# Substitutions in a Nanobody Against a FeoA-like Protein

The target was the ferrous iron transporter FeoA-like domain-containing protein of *Corynebacterium flavescens*.

Target sequence: MSFLRRAASGDTPAQPLLSLFSIPVGHSCVLQHVGEEFLSRPMRQRMAELGLRAGTHIAICQKTAGGGRVLRIGNTRYAVDKDTSKQLMVAAGEN

Starting nanobody, numbered sequentially along the chain: QVQLVESGGGLVQAGGSLTLSCVASGRTSSINVMGWFRQAPGKEREFVAAIDTGGGSTNYADSVKGRFTISRDDAKNTVYLQMNSLKPEETAVYYCAALTIFVRGGIIPISTYWGQGTQVTVSS

In silico complex, binder last:
Amino acid sequence: MSFLRRAASGDTPAQPLLSLFSIPVGHSCVLQHVGEEFLSRPMRQRMAELGLRAGTHIAICQKTAGGGRVLRIGNTRYAVDKDTSKQLMVAAGEN
Amino acid sequence: QVQLVESGGGLVQAGGSLTLSCVASGRTSSINVMGWFRQAPGKEREFVAAIDTGGGSTNYADSVKGRFTISRDDAKNTVYLQMNSLKPEETAVYYCAALTIFVRGGIIPISTYWGQGTQVTVSS
């Protein structure tokens, strides 16, 4: 798997971008991209209002029967299906 | 809960035009975004174009900007992809996709739905 790199001005630390799908249950990650090409800026803003924004810490609570994930962000839980979990790009969290 | 059916694929000469359609059915009120991806033989699926269901905002892959146009008919739950100036390397299966978000008490479900795909072949 090749590392993805955002176009940035200045020095951006190189961290591998991972699919949220690849993060094990019981671990956490930091959301980097929320469907940047697929979602418009207004839709990315709506996702951010729901708690899904770049820089957000996500805990992976469990897998669902269809291969999806239940996520926790703060006090809110999200059920993302398998395909959606593959579209959420993250950086591995500390521990 | 959402079904997507593509149509309009076929064989076209390079430089030609083609219009794809995608009709959504089922629990369509939760659809927030509809769009198109494509997959050429031996390659990974890649984004083509998308449109929001509420405000009509659009996004395009750089490779198709200026040649492809996505549009939506809200009354018919249908999204169209007008493809102009087609190139042989755009031969692929084109897939419709929809992102659904259903905000209710408790856990918020977020799902992605895919159609079965429609073949587009651009002959040189």
């Amino acid at each position: 798997m090749s590392f993805l790199r955002r176009a940035a001005s200045g020095d951006t630390p190189a961290q591998p971008l991972l699919s949220l799908f690849s993060i094990p249950v019981g671990h956490s990650c930091v959301l980097q991209h929320v469907g940047e090409e697929f979602l418009s800026r207004p839709m990315r803003q709506r996702m951010a209002e729901l708690g899904l924004r770049a820089g957000t810490h996500i805990a992976i609570c469990q897998k669902t029967a269809g291969g999806g994930r239940v996520l926790r962000i703060g006090n809110t839980r999200y059920a993302v299906d398998k395909d959606t979990s593959k579209q959420l790009m993250v950086a591995a969290g500390e521990n | 809960q959402v079904q997507l059916v593509e149509s309009g694929g076929g064989l076209v000469q390079a430089g030609g035009s083609l219009t794809l359609s995608c009709v959504a059915s089922g629990r369509t009120s939760s659809i927030n975004v509809m769009g198109w991806f494509r997959q050429a033989p031996g390659k990974e699926r890649e984004f083509v174009a998308a449109i929001d269901t509420g405000g009509g905002s659009t996004n395009y892959a750089d490779s198709v900007k200026g040649r492809f146009t996505i549009s939506r008919d809200d009354a018919k739950n249908t999204v169209y992809l007008q493809m102009n100036s087609l190139k042989p390397e755009e031969t692929a299966v084109y897939y419709c996709a929809a992102l659904t978000i259903f905000v209710r008490g408790g856990i918020i479900p977020i799902s992605t739905y895919w159609g079965q795909g429609t073949q587009v072949t651009v002959s040189s």

All structures and binding effects here are model predictions, and experiments might show otherwise.

## Round 1: D52N+I101Y+I108P

The binder was altered by D52N+I101Y+I108P, and its predicted grip loosened greatly. Originally, its Asp52 in CDR2 hydrogen-bonded to target Ser40. In CDR3, Ile101 rested on target Met47 and Leu50, while Ile108 paired its backbone with target Arg77 and Ala79. The variant could not be placed reliably. Proline lacks the amide hydrogen used in strand pairing, making it a suspect, but the substitutions were not separated here. The starting design remained the current lead.

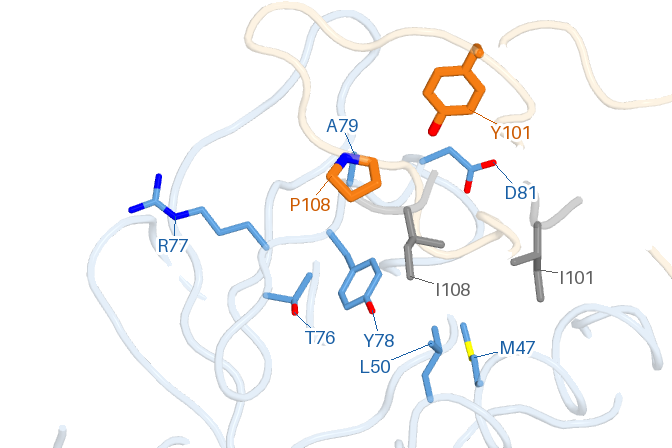
I108P and I101Y near target Met47, Leu50 and Arg77 to Ala79, with old side chains gray, new ones orange and target residues blue. Each close-up shows one of several predicted models, with close polar atoms joined by dashes; some don't hold up in repeat predictions, and the text doesn't count them.

## Round 2: G35K

After G35K, predicted binding was essentially unchanged, and the substitution was not kept. Gly35 in CDR1 had only grazed target Phe38, whereas lysine lay against it and hydrogen-bonded to its backbone. However, binder Val33 and Ala50 lost contact with that phenylalanine, and binder Asn59 lost its bond to the backbone of target Glu37. The gains and losses may have cancelled.

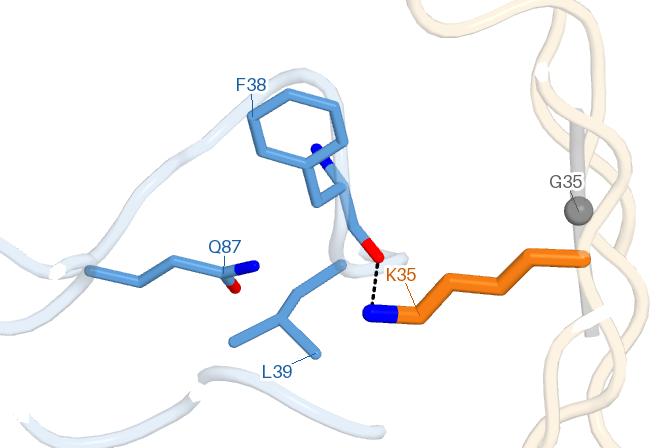
G35K beside target Phe38, Leu39 and Gln87.

## Round 3: I108L

Under I108L, interaction with the target was predicted to be strongly disfavoured. Besides its backbone pairing, binder Ile108 had leaned on target Tyr78; with leucine, no dependable complex emerged. Isoleucine branches at the β-carbon and favours an extended backbone, so it may support this pairing better than its equally hydrophobic isomer.

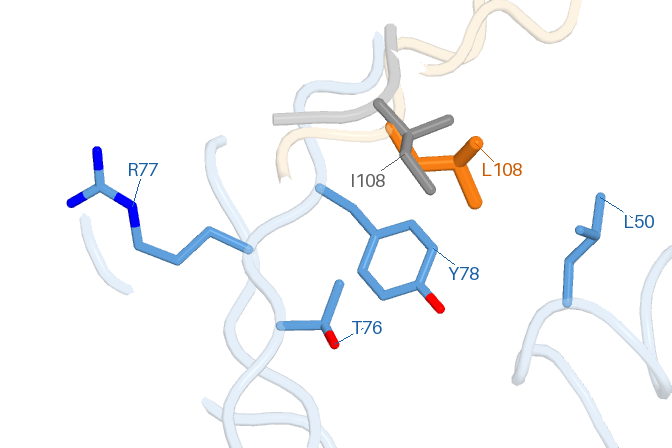
I108L beside target Leu50, Arg77 and Tyr78.

## Round 4: I110M

Given I110M, the model expected improved binding, and the variant became the current lead. Binder Ile110 had contacted target Val80 and formed backbone hydrogen bonds with Ala79 and Asp81. Methionine preserved these and also reached target Met47 and Leu52. Its longer, flexible side chain probably filled the hydrophobic space between the target's strand and helix more completely.

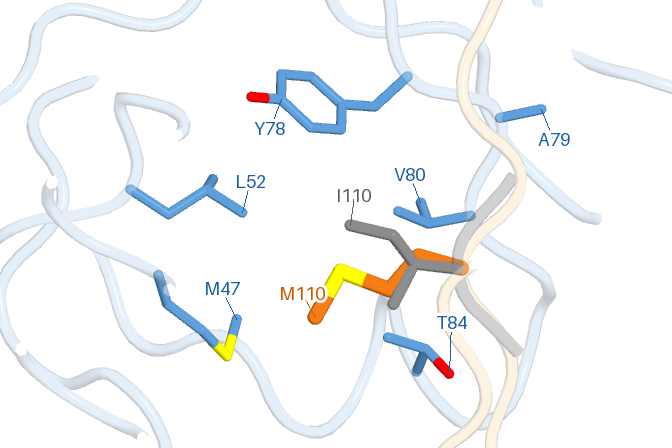
I110M among target Met47, Leu52, Ala79 and Val80.

## Round 5: I31D

With I31D, the binder's modelled hold loosened sharply. Ile31 in CDR1 had made no persistent target contact, and the aspartate variant had no trustworthy placement. The contacts did not explain the loss, although an effect on the loop's shape was conceivable.

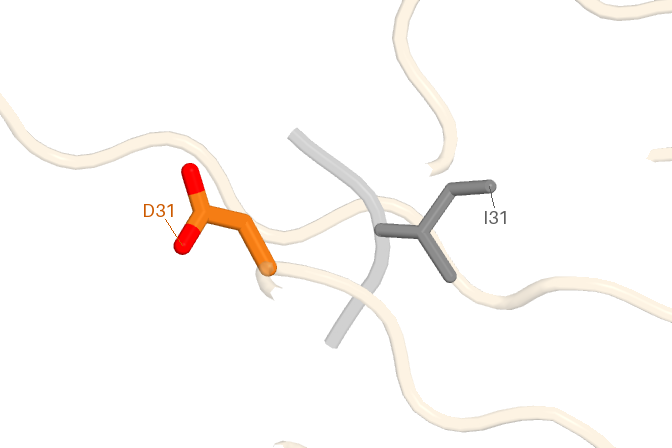
I31D laid onto the earlier design's pose, with no target residue close enough to draw.

## Round 6: D52Y

The computed verdict on D52Y was highly detrimental. Binder Asp52 had hydrogen-bonded to target Ser40, just ahead of a helix, and tyrosine left the binding arrangement unresolved. The aromatic ring may have been too bulky for a site occupied by a short polar group.

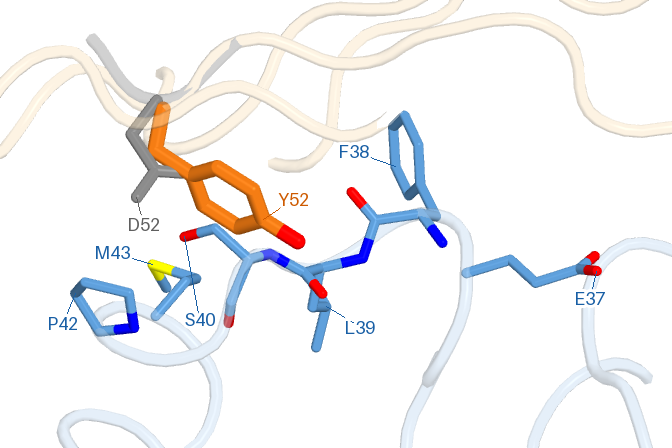
D52Y laid onto the earlier design's pose, near target Ser40, Pro42 and Met43.

## Round 7: T112K

Altering the binder by T112K loosened its predicted grip. Binder Thr112 had hydrogen-bonded through its backbone to target Asp81 and Thr84, and through its side chain to Thr84. Lysine kept the Asp81 bond and formed a salt bridge with target Glu36, but gave up the bonds to Thr84.

Elsewhere, binder Ile107 slipped off target Tyr78 and Ala79, while binder Leu99 met target Phe38 and binder Gly106 paired with target Arg77. The new contacts apparently did not repay the disturbance along CDR3.

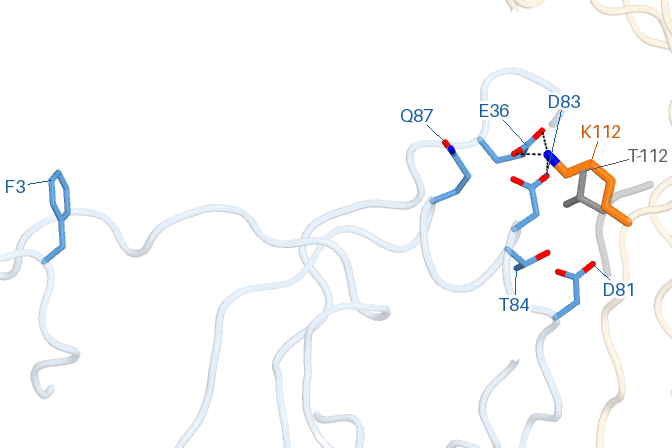
T112K near target Glu36, Asp81, Asp83 and Thr84.

## Round 8: I101S

After I101S, predicted binding was much reduced. Binder Ile101 had sat against target Met47 in the current lead, and the serine variant found no convincing position. A small hydroxyl-bearing side chain probably covered this nonpolar helix face poorly.

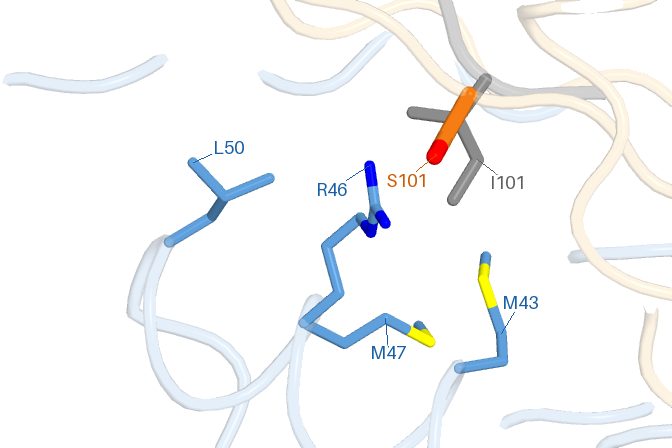
I101S facing target Met43, Arg46, Met47 and Leu50.

## Round 9: S111N

Under S111N, the modelled interaction was heavily disfavoured. Binder Ser111 had lain against target Asp81, between binder residues engaged in backbone hydrogen bonds. The asparagine variant gave no reliable structure, so its contacts could not show why this modest enlargement cost so much.

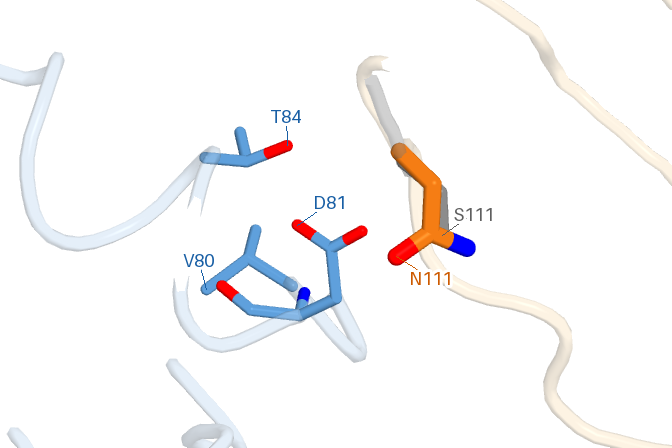
S111N laid onto the earlier design's pose, near target Val80, Asp81 and Thr84.

## Round 10: I108P

Given I108P alone, the model expected greatly diminished binding. Where binder Ile108 had paired with target Arg77 and Ala79, proline yielded no credible complex, consistent with its inability to donate a backbone hydrogen bond. It could therefore have accounted for the loss in round 1, though that did not clear the accompanying substitutions.

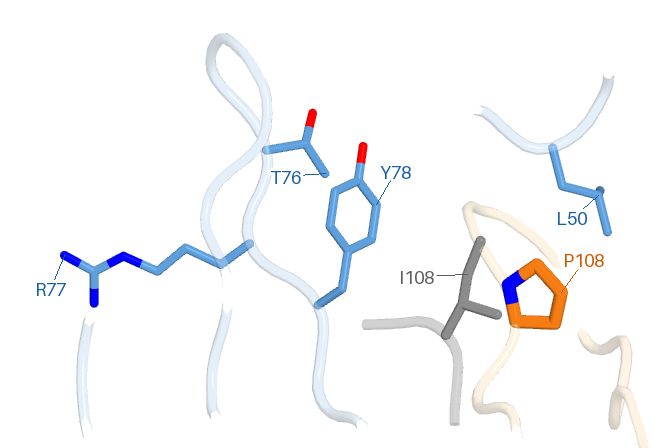
I108P beside target Leu50, Arg77 and Tyr78.

## Round 11: P109R

With P109R, the binder's predicted hold tightened, and the substitution joined I110M in the current lead. Proline and arginine alike only brushed target Ala79, so direct contacts did not explain the gain. Removing the proline ring may have let the neighbouring binder residues settle more easily along the target strand.

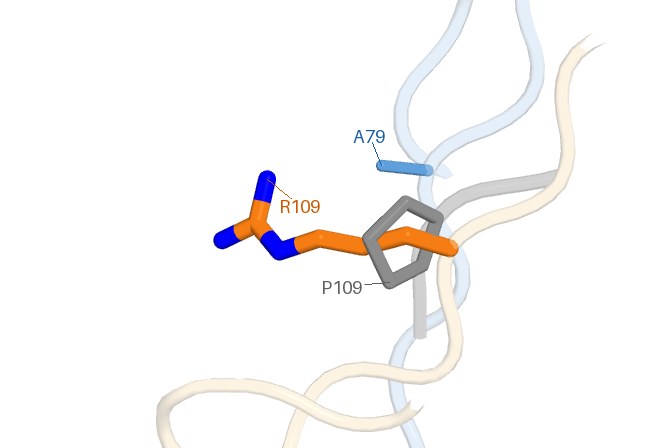
P109R beside target Ala79.

## Round 12: I31D

When I31D was assessed on the updated lead, the computed verdict was again severely detrimental. Unlike Ile31, which had no lasting contact, binder Asp31 formed a salt bridge with target Arg46. Binder Leu99 also gained contact with target Met43, and binder Arg109 replaced Ile107 against target Ala79. These changes offered no clear cause, but the repeated loss suggested that isoleucine helped to organise CDR1.

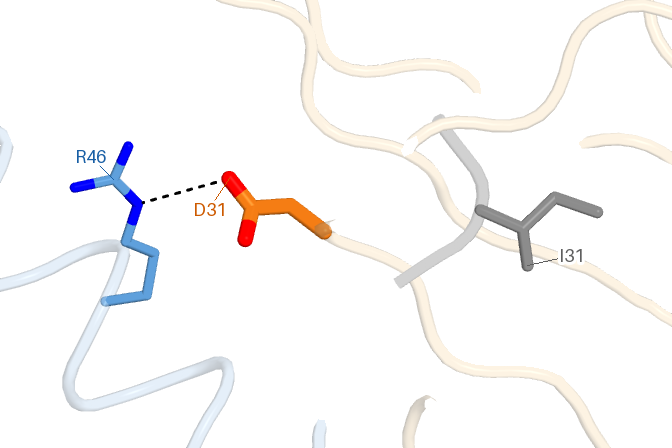
I31D near target Arg46, with the old binder laid onto the new pose.

## Round 13: V33L

The binder was altered by V33L, which greatly loosened its modelled grip. Val33 in CDR1 had nestled against target Phe38 and Met43, whereas leucine merely skimmed these residues and Leu39. The larger side chain thus made poorer contact, suggesting that valine's compact shape mattered more than added hydrophobic surface.

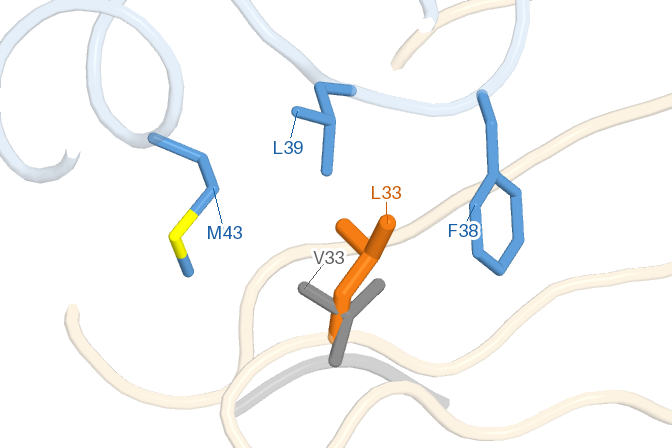
V33L beside target Phe38, Leu39 and Met43.

## Round 14: S111N

After S111N, predicted binding this time improved, and the variant became the current lead. Asparagine lay against target Asp81 as serine had, while binder Asn59 gained a hydrogen bond to the backbone of target Glu36. The only sequence difference from round 9 was P109R. Replacing that nearby proline may have given CDR3 the freedom to accommodate asparagine.

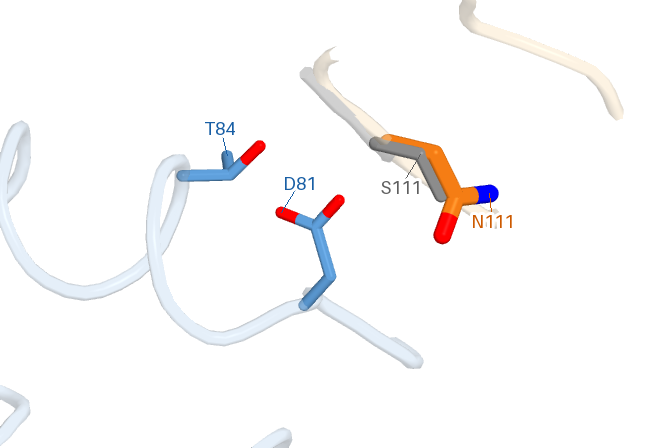
S111N beside target Asp81 and Thr84.

## Round 15: T53L+G55D+L99F

Under T53L+G55D+L99F, interaction was predicted to be favoured, and all three substitutions entered the current lead. Binder Leu99 had made only glancing contact with target Phe38, Leu39 and Thr84. Phenylalanine pressed against these and reached target Met43 and Met47. In CDR2, Asp55 met target Pro42 where glycine had made no stable contact, while position 53 stayed uninvolved.

Binder Asp52 exchanged its bond to target Ser40 for one to the Met43 backbone and contact with Pro42, and binder Ile101 also reached target Met43. Binder Asn32 lost its bond to target Arg46, and binder Met110 left target Tyr78. Better filling of a hydrophobic hollow by the phenyl ring was a plausible explanation, but no substitution was tested alone.

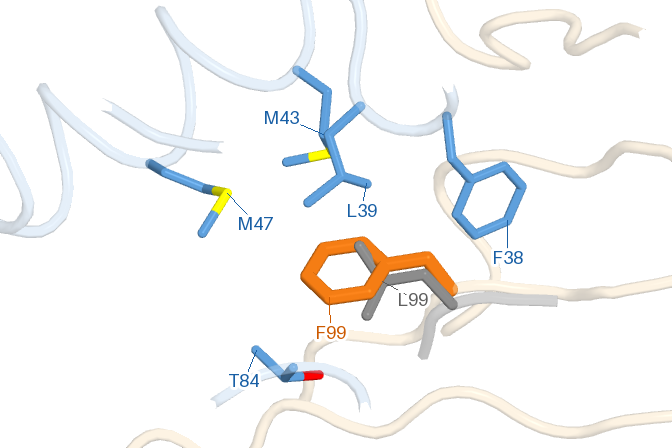
L99F among target Phe38, Leu39, Met43, Met47 and Thr84.

## Round 16: I108L

Given I108L on this lead, the model expected far weaker binding, and isoleucine was retained. Leucine still contacted target Leu50 and Tyr78 and paired with Ala79, but the backbone bond to Arg77 disappeared. Farther away, binder Val33 and Ala50 left target Phe38, and binder Asp52 left target Pro42. As in round 3, β-branching seemed important, perhaps because the strand pairing oriented the whole binder.

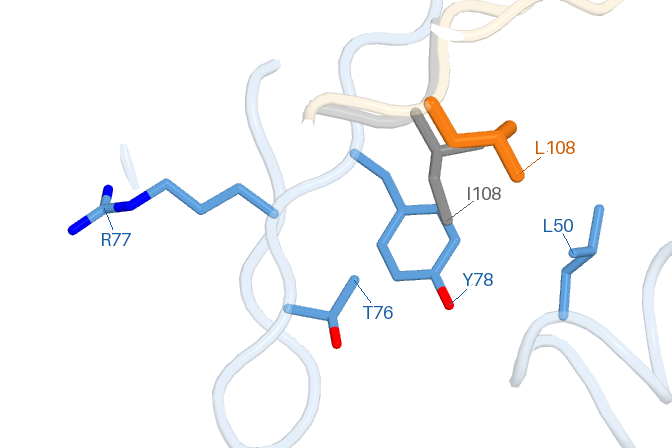
I108L near target Leu50, Thr76, Arg77 and Tyr78.

## The resulting design

The best design came from round 15 and carried T53L+G55D+L99F+P109R+I110M+S111N. It was predicted to bind far better than the starting nanobody, with a confidently modelled interface.

Final sequence: QVQLVESGGGLVQAGGSLTLSCVASGRTSSINVMGWFRQAPGKEREFVAAIDLGDGSTNYADSVKGRFTISRDDAKNTVYLQMNSLKPEETAVYYCAAFTIFVRGGIIRMNTYWGQGTQVTVSS

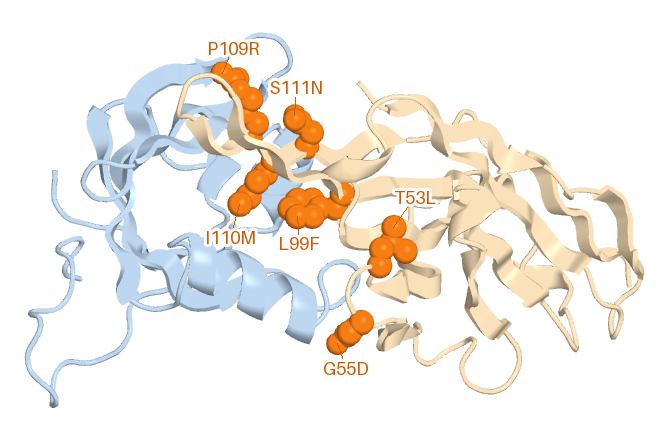
The whole final complex, with the target pale blue, the binder pale orange and side chains that differ from the start as orange spheres.

## What the target asked of a binder

The predictions favoured an extended CDR3 whose backbone, at positions 108, 110 and 112, hydrogen-bonded along target Arg77, Ala79 and Asp81. Isoleucine suited binder position 108, and threonine was preferred to lysine at 112. Arginine outperformed proline at 109, and asparagine at 111 helped only after that exchange.

They also favoured closely fitted nonpolar side chains. Binder Met110 reached target Met47, Leu52 and Val80, while binder Phe99 and Ile101 covered the neighbouring helix. Target Phe38 was enclosed by binder Val33, Phe37, Phe47, Ala50, Ala97 and Phe99. Around this core, the short polar binder residues Asp52 and Asn59 bonded to the target backbone, and binder Trp114 bonded to target Asp83.

The binder changes most strongly disfavoured were leucine or proline at 108, serine at 101, extra bulk at 33 or 52, and aspartate at 31. Neither variant that gained a salt bridge improved predicted binding, so the predictions favoured preserving backbone pairing and hydrophobic fit over adding charge pairs.